# Reading a nanobody interface with Cmr5

The binder covers a mostly helical surface of Cmr5, a CRISPR type III-B/RAMP module-associated protein from Campylobacterales. Helices from both ends of the target chain meet here, presenting a mix of hydrophobic and charged side chains.

Target sequence: MSKARIEKYIPEAIKVLNASFSDGIIPKAYNGYISSFGASIVQSGLKPTLALFENKNAQTKEDKSYLSKLILKILPNTQGESLLYYVLENQAKEELLKEEIIDIAIALKLSIRTFKLKD

Starting nanobody (VHH): EVQLVESGGGLVQAGGSLRLFCAASGFTVSDVLMAWLRQAPGKRREWVALILTDGETYYAKSVKDRFTISRDNAKNTVSLQMNSLKPEDTAIYFCAKFHVGPEDPDVSWGQGTQVTVSS

Predicted structure:
């Protein structure tokens, strides 16, 4: 199930990455952010991870909240600027969203490899 | 061992056609997501076409309606039919296999085949 769903997200992930990084170059930090995002969901859960990544006061080289924004754009039939708020508004299906968000993160990790990464 | 070998590249005049082939070994092409990507000198590597395990296909906007990805399960190959070629299609073309799964997702590449479109 999750393999087939990951596959289905790859075309949309590529489209979103192209639109978001129009020169085709993605900051290398996002490769690490995607990996730590997935690990954090497994270790700490979905909502704590989204709260951490969407923390506007974080002192990071690149904006971690942009990763969750990319994921929100890939999720079908969504709108808004915050994946955390979307999850909070849809708590009845949080376990389904957790599975979808993890699959999208894997699709992003694969798709980002088709782009040039900058230091 | 996974191997991907591209062939069929060459020099062709603008408006012409060319068919690329990707011979795969170590896996079955219908069991995985397969892709064609390309990289022109001085430009980013960009995706061209995808074929999913269920046979669904996707194309970059720049090649849609001119290029067709297909697979031949009997020969374990993936091909790219390229029609109405333009000078901007000049690039090294790569066949890629997406390893889609929770355990070590990755992309495997071939060595590439050169396509040159002259005006």
């Amino acid at each position: 199930m999750s393999k087939a769903r990951i596959e289905k997200y790859i075309p949309e992930a590529i489209k979103v990455l192209n639109a978001s990084f129009s020169d085709g170059i993605i900051p290398k930090a996002y490769n690490g952010y995607i990996s730590s995002f997935g690990a954090s969901i497994v270790q700490s859960g979905l909502k704590p991870t989204l709260a951490l990544f969407e923390n506007k006061n974080a002192q990071t080289k690149e904006d971690k909240s942009y990763l969750s924004k990319l994921i929100l754009k890939i999720l079908p039939n969504t709108q808004g600027e915050s994946l955390l708020y979307y999850v909070l508004e849809n708590q009845a299906k949080e376990e389904l969203l957790k599975e979808e968000i993890i699959d999208i993160a894997i699709a992003l990790k694969l798709s980002i490899r088709t782009f040039k990464l900058k230091d | 061992e996974v191997q991907l070998v591209e062939s069929g590249g060459g020099l062709v005049q603008a408006g012409g056609s060319l068919r690329l082939f990707c011979a795969a070994s170590g896996f079955t092409v219908s069991d995985v997501l397969m892709a064609w990507l390309r990289q022109a000198p001085g430009k980013r590597r960009e995706w061209v076409a995808l074929i999913l395990t269920d046979g669904e296909t996707y194309y970059a906007k720049s090649v849609k309606d001119r290029f067709t990805i297909s697979r031949d399960n009997a020969k374990n190959t993936v091909s790219l039919q390229m029609n109405s070629l333009k000078p901007e299609d000049t690039a090294i073309y790569f066949c890629a296999k997406f390893h889609v799964g929770p355990e070590d997702p990755d992309v495997s590449w071939g060595q590439g085949t050169q396509v040159t479109v002259s005006s």

Nothing here is measured: structures and outcomes alike are computed predictions. Numbering is sequential along each chain and follows no antibody scheme. Each step makes one or more swaps in the parent, the best nanobody so far.

## Step 1: P102R

Problem: Binder Pro102, in CDR3, has no lasting contact with the target. Is binding gained or reduced with P102R?

Solution: Predicted binding is gained, and this variant becomes the parent. The arginine forms salt bridges with target Glu99 and Asp103, hydrogen-bonds to the Glu99 backbone, and lies against Ile102 and Ile106. Its long stem and positive tip probably suit this hydrophobic and acidic patch well enough to offset repulsion from nearby target Arg5.

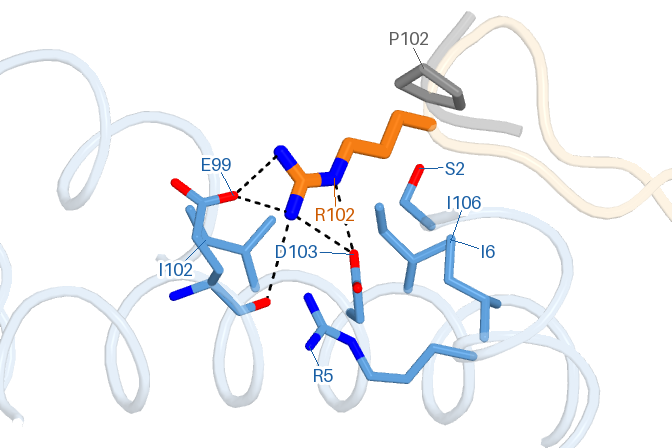
P102R, with the old side chain gray, the new one orange, and target residues including Arg5, Glu99 and Asp103 blue. Here and below, any dashes link polar atoms that lie close in one sampled model; the text counts only contacts that most of the models share.

## Step 2: H99I

Problem: Binder His99, in CDR3, only grazes target Leu110. How would you describe the impact of H99I on binding?

Solution: Negligible, the prediction suggests, so the parent stays. Isoleucine makes the same marginal contact, which probably leaves its hydrophobic surface little to do.

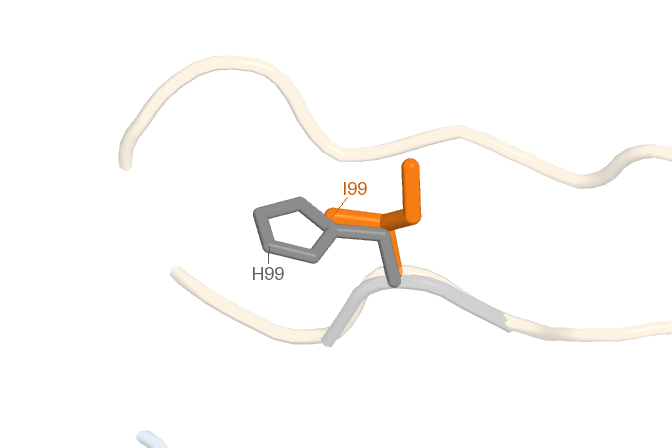
H99I, with no target residue near enough to draw.

## Step 3: R102N

Problem: Binder Arg102 pairs with target Glu99 and Asp103 and covers Ile102 and Ile106. How does R102N alter the way the binder recognises the target?

Solution: Predicted recognition worsens, so arginine stays. Asparagine touches only target Met1, and binder Val100 loses contact with target Glu7. A short, neutral amide apparently cannot replace arginine's reach and charge.

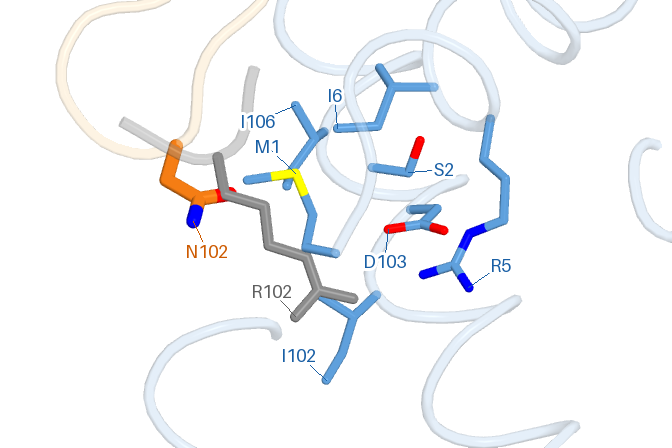
R102N beside target Met1, Ile102, Asp103 and Ile106.

## Step 4: Y58H

Problem: Binder Tyr58, in CDR2, rests against target Pro11. Is binding gained or reduced with Y58H?

Solution: Gained, according to the model, and Y58H joins the parent. Histidine also rests against target Pro11. Aromatic rings often sit well on proline, but the contacts do not explain the preference for the smaller ring.

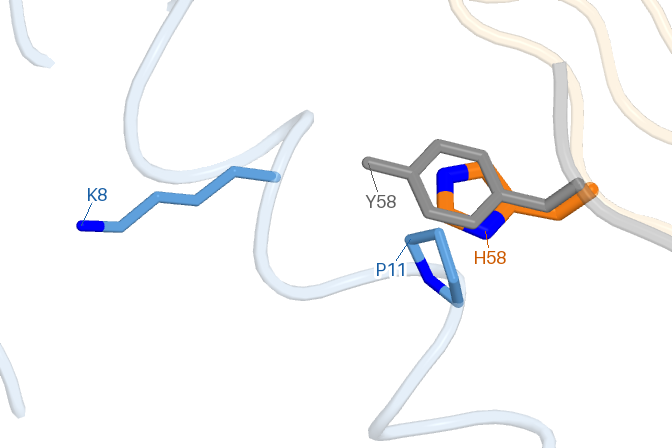
Y58H near target Lys8 and Pro11.

## Step 5: L52N

Problem: Binder Leu52, in CDR2, lies against target Glu7. How would you describe the impact of L52N?

Solution: The expected impact is negative, and the swap is dropped. Asparagine hardly reaches target Glu7, while binder Leu50 and Trp109 lose their respective contacts with target Ile14 and Thr114. Leucine may help seat the binder by covering the glutamate's nonpolar stem.

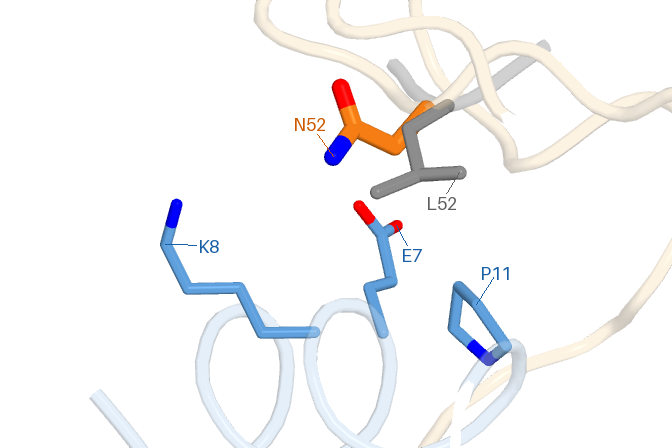
L52N near target Glu7, Lys8 and Pro11.

## Step 6: L52H and P105L

Problem: Binder Leu52 touches target Glu7, and CDR3 Pro105 nestles against target Ile106, Lys109 and Leu110. How do L52H and P105L alter recognition?

Solution: Predicted recognition worsens greatly, and neither is kept. The model cannot place this binder reliably, so there are no new contacts to read. Either swap, or both, could be responsible.

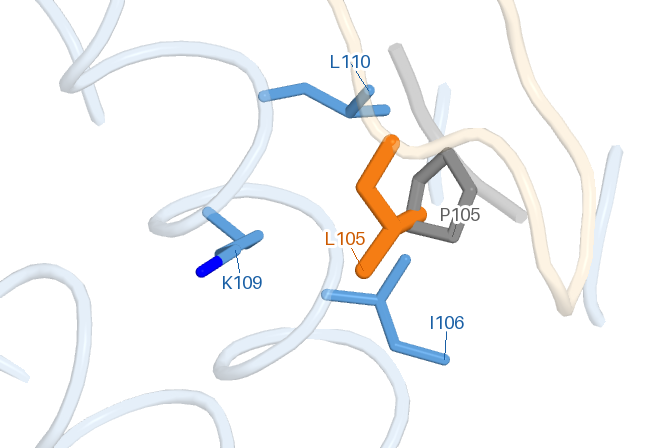
P105L with target Ile106, Lys109 and Leu110.

## Step 7: G101T and D106E

Problem: In CDR3, Gly101 skims target Ile6 and Ile106, while Asp106 forms a salt bridge with target Arg113. Is binding gained or reduced with G101T and D106E?

Solution: Neither; predicted binding is about the same, and the parent stays. Threonine skims the same residues. Glutamate loses the salt bridge and only brushes target Leu110 and Arg113. A new backbone hydrogen bond from binder Pro105 to target Arg113 may compensate.

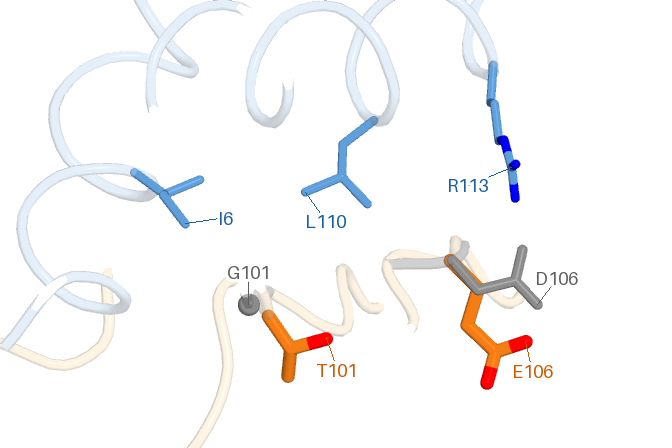
D106E and G101T near target Ile6, Leu110 and Arg113.

## Step 8: V107I

Problem: Binder Val107, in CDR3, leans on target Arg113. What impact would you expect from V107I?

Solution: The computed impact is negligible, so valine stays. Isoleucine touches target Leu110 as well as Arg113, and binder Leu52 reaches target Lys8. However, binder Asp31 loses its backbone hydrogen bond to target Lys3, and binder Val100 leaves target Leu110. These gains and losses may cancel.

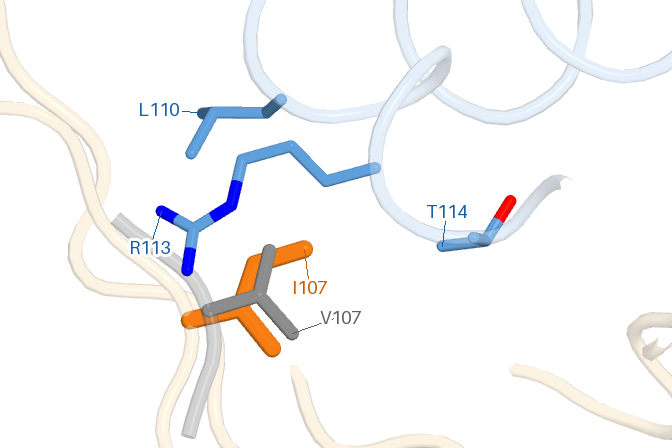
V107I beside target Leu110, Arg113 and Thr114.

## Step 9: L33K and R102H

Problem: Binder Leu33, in CDR1, contacts target Glu7 and Ile10. Binder Arg102 bridges to target Glu99 and Asp103. How do L33K and R102H alter recognition?

Solution: Modelled recognition worsens sharply, with no dependable placement of the binder, and both are discarded. Lysine would bring charge beside a hydrophobic residue, while the shorter, mostly neutral histidine would probably forfeit the salt bridges. Their effects cannot be separated here.

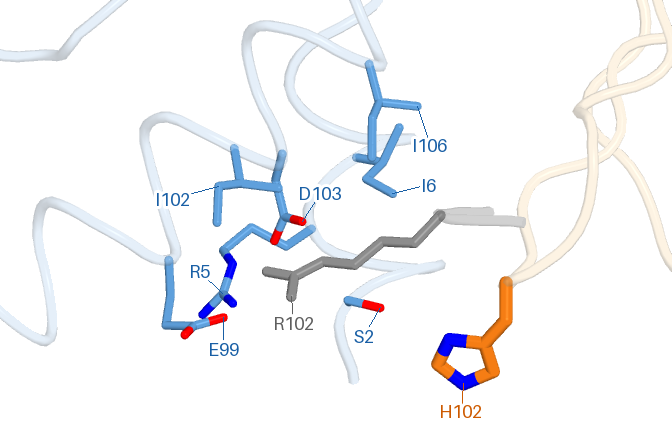
R102H, overlaid on the parent's pose, near target Glu99, Ile102 and Asp103.

## Step 10: P105W

Problem: Binder Pro105 sits against target Ile106, Lys109 and Leu110. Is binding gained or reduced with P105W?

Solution: Predicted binding is reduced, so proline stays. Tryptophan touches the same residues, and binder Leu52 gains contact with target Lys8, so the contacts do not explain the decline. Proline's compact, rigid ring may help shape the loop.

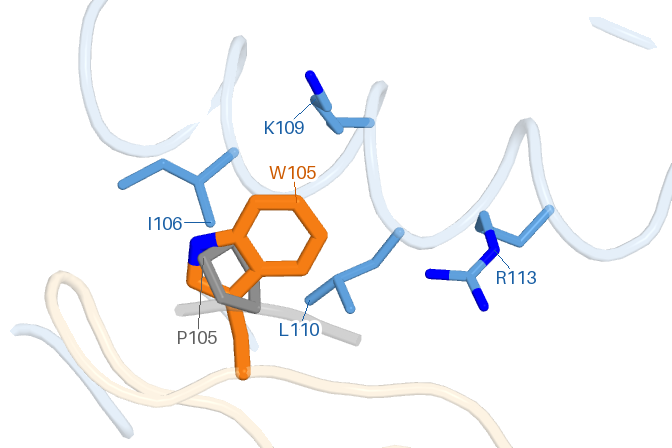
P105W against target Ile106, Lys109, Leu110 and Arg113.

## Step 11: L52E and G101R

Problem: Binder Leu52 rests on target Glu7, and binder Gly101 grazes target Ile6 and Ile106. How would you describe the impact of L52E with G101R?

Solution: Strongly negative in the prediction, and neither is kept. Glutamate lies against target Pro11, and arginine scarcely meets target Ile106. Backbone hydrogen bonds from binder Asp31 to target Lys3 and from binder Thr53 to target Glu7 disappear, as does binder Leu50's contact with target Ile14. Repulsion between the new glutamate and target Glu7 may contribute, as may arginine's bulk.

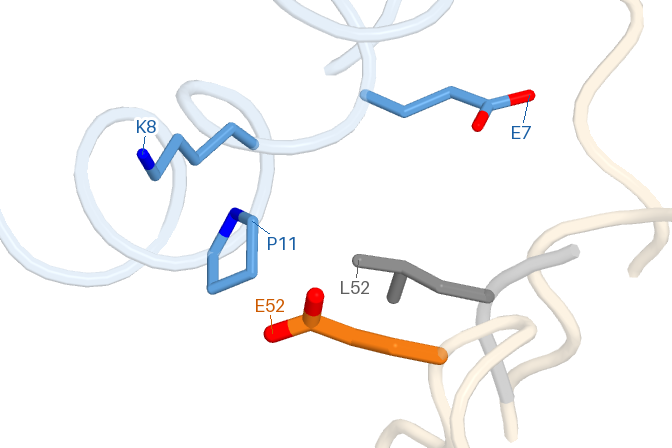
L52E near target Glu7, Lys8 and Pro11.

## Step 12: F98L and V100T

Problem: In CDR3, Phe98 covers target Ile10, Leu110 and Thr114, while Val100 contacts target Lys3, Ile6, Glu7 and Leu110. How do F98L and V100T alter recognition?

Solution: Recognition is predicted to worsen, and the parent stays. Leucine reaches only target Ile10. Threonine keeps most of valine's packing and hydrogen-bonds to the backbone of target Lys3. Binder Asp54 also comes near the like-charged target Glu7. Reduced hydrophobic coverage is a plausible cause, though neither swap is tested alone.

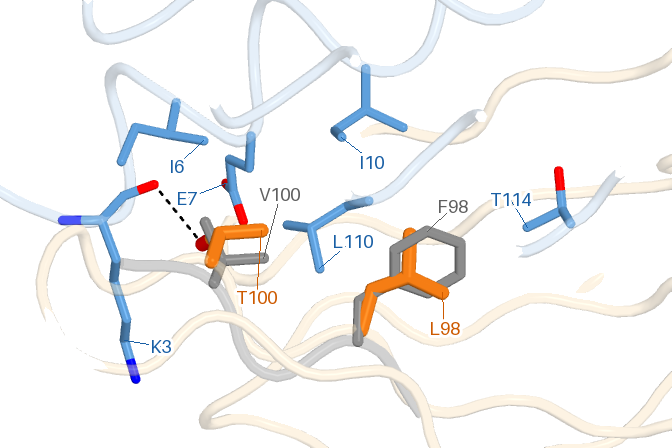
V100T and F98L among target Lys3, Ile6, Ile10, Leu110 and Thr114.

## Step 13: R102L and V107L

Problem: Binder Arg102 pairs with target Glu99 and Asp103, and binder Val107 touches target Arg113. Is binding gained or reduced with R102L and V107L?

Solution: Computed binding is greatly reduced, and both are dropped. Binder Leu102 touches only target Met1, while binder Leu107 meets target Arg113 and Thr114. Binder Val100 loses target Glu7, and binder Trp109 loses target Thr114. The missing salt bridges probably matter, as in step 3, but V107L may add to the loss.

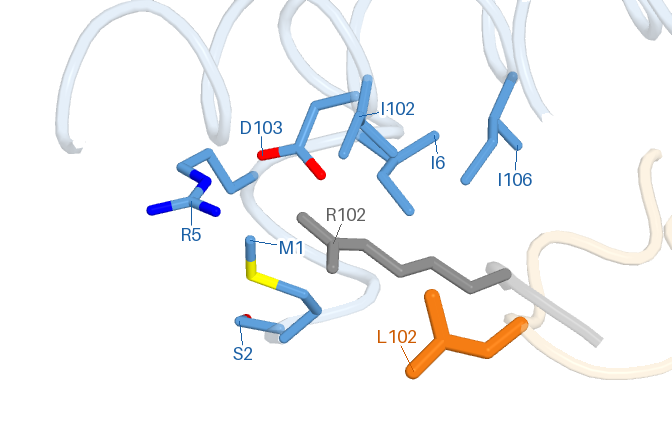
R102L near target Met1, Ile102, Asp103 and Ile106.

## Step 14: L52K and G101Y

Problem: Binder Leu52 contacts target Glu7, and binder Gly101 lightly brushes target Ile6 and Ile106. How would you describe the impact of L52K with G101Y?

Solution: Negative, the model suggests, so neither is kept. Lysine lies against target Glu7 without forming a salt bridge, tyrosine meets target Lys3, and binder Leu50 loses target Ile14. Either swap might disturb how the binder sits.

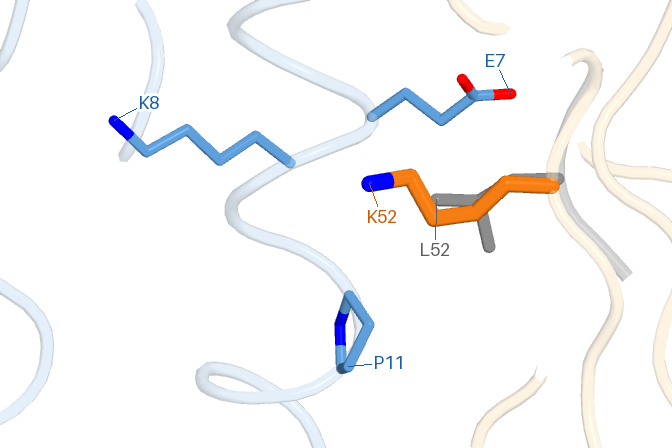
L52K beside target Glu7, Lys8 and Pro11.

## Step 15: T53S and G101T

Problem: Binder Thr53, in CDR2, presses against target Glu7 and hydrogen-bonds to it through backbone and side chain. Binder Gly101 skims target Ile6 and Ile106. How do T53S and G101T alter recognition?

Solution: Predicted recognition improves, and both enter the parent. Serine keeps the hydrogen bonds but gives up the packing, while binder Thr101 makes the same faint contacts as glycine. The contacts do not explain the gain, and neither swap can take sole credit.

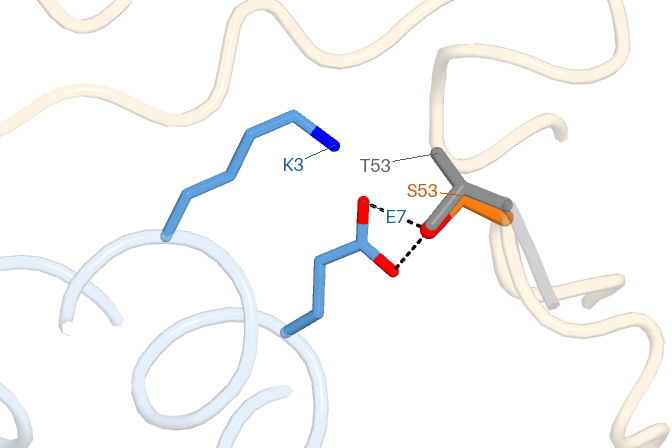
T53S near target Lys3 and Glu7.

## Step 16: V32Y

Problem: Binder Val32, in CDR1, hardly reaches target Glu7. Is binding gained or reduced with V32Y?

Solution: Neither; modelled binding is essentially unchanged, and valine stays. Even the large tyrosine only grazes target Lys3 and Glu7, suggesting a peripheral position.

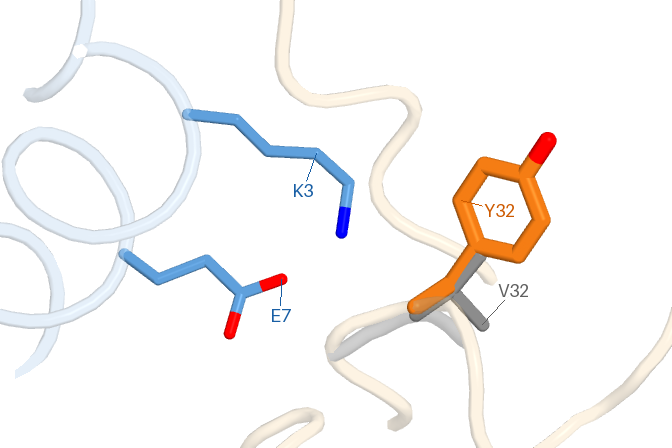
V32Y near target Lys3 and Glu7.

## Step 17: V107I

Problem: In the current parent, binder Val107 contacts both target Leu110 and Arg113. What impact does V107I have now?

Solution: The predicted impact is again negligible, and the parent stays. Isoleucine keeps target Leu110 but loses Arg113, so its extra carbon seems to offer no net benefit.

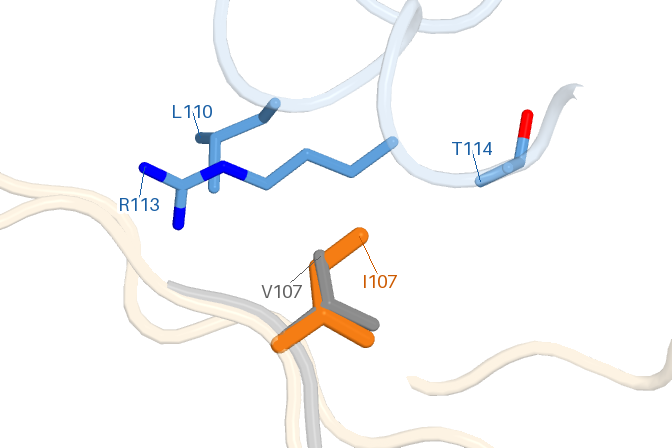
V107I with target Leu110, Arg113 and Thr114.

## Step 18: V32R

Problem: Binder Val32 makes only glancing contact with target Glu7. How does V32R alter recognition?

Solution: Computed recognition is about the same, and the swap is not kept. The new arginine finds no stable partner, although framework Arg44 gains contact with target Asp23. A nearby opposite charge is apparently not enough to secure a salt bridge.

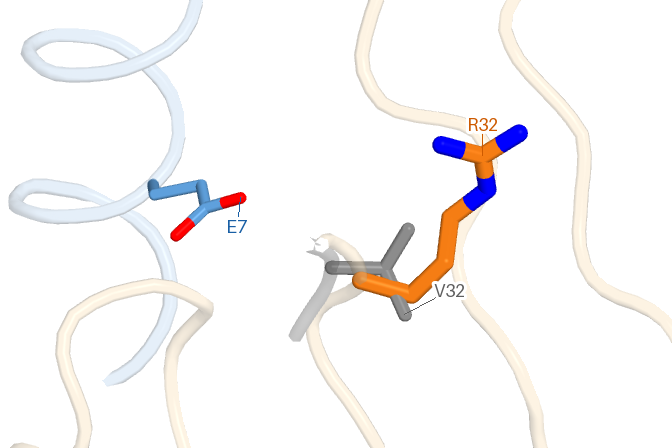
V32R near target Glu7.

## Step 19: V100E and R102S

Problem: Binder Val100 touches target Lys3, Ile6, Glu7 and Leu110, and binder Arg102 bridges to target Glu99 and Asp103. Is binding gained or reduced with V100E and R102S?

Solution: Predicted binding falls steeply, and both are rejected. Glutamate loses target Ile6 and puts negative charge beside target Glu7, while serine holds no lasting contact. Repulsion and lost salt bridges could each contribute.

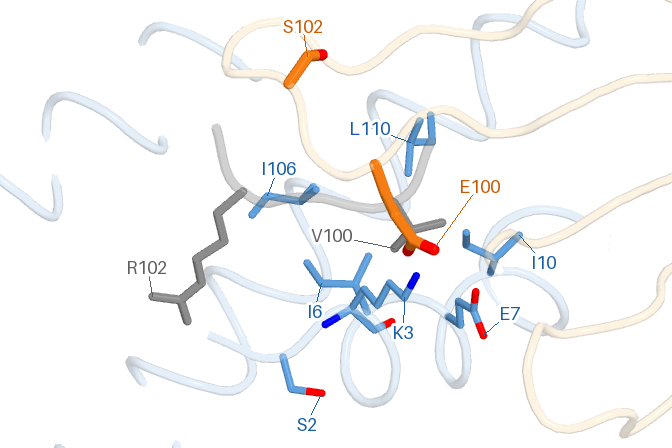
V100E and R102S near target Lys3, Ile6, Glu7, Ile106 and Leu110.

## What this target wants from a binder

The best design carries T53S, Y58H, G101T and P102R. It is predicted to be far better than the start, with a confidently modelled interface.

Final sequence: EVQLVESGGGLVQAGGSLRLFCAASGFTVSDVLMAWLRQAPGKRREWVALILSDGETHYAKSVKDRFTISRDNAKNTVSLQMNSLKPEDTAIYFCAKFHVTREDPDVSWGQGTQVTVSS

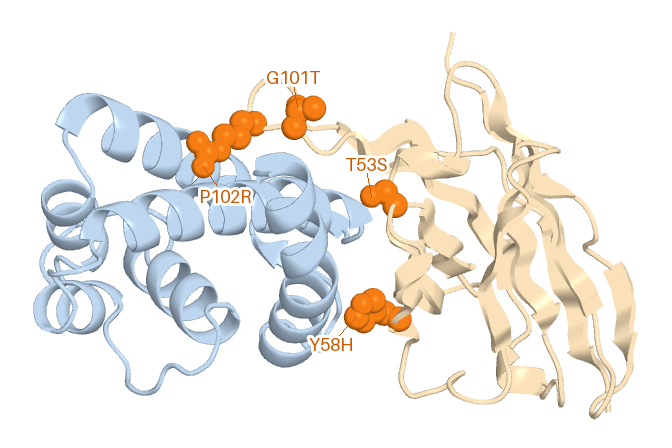
The final complex, with the target pale blue, the binder pale orange and the changed side chains as orange spheres.

The predictions favor a long, positive side chain at binder position 102, where arginine reaches target Glu99 and Asp103. They also favor histidine over tyrosine at binder position 58, against target Pro11, and binder Ser53 and Thr101 as a pair.

For packing, they favor keeping binder Leu52 against target Glu7 and binder Pro105 against target Ile106, Lys109 and Leu110. Binder Leu33, Phe98 and Val100 provide hydrophobic cover around target Ile6, Ile10 and Leu110, although support for keeping them comes only from paired swaps.

Polar contacts complete the modelled interface. Binder Asp54 and Glu56 pair with target Lys8, binder Asp106 pairs with target Arg113, and binder Asp31 and Arg44 hydrogen-bond to target Lys3 and Asn18, respectively.

In the binder, the predictions argue against shorter, neutral residues at 102, asparagine at 52 and tryptophan at 105. Less directly, they caution against placing new acidic side chains beside target Glu7. The single swaps tried at binder positions 32, 99 and 107 leave predicted binding about where it is.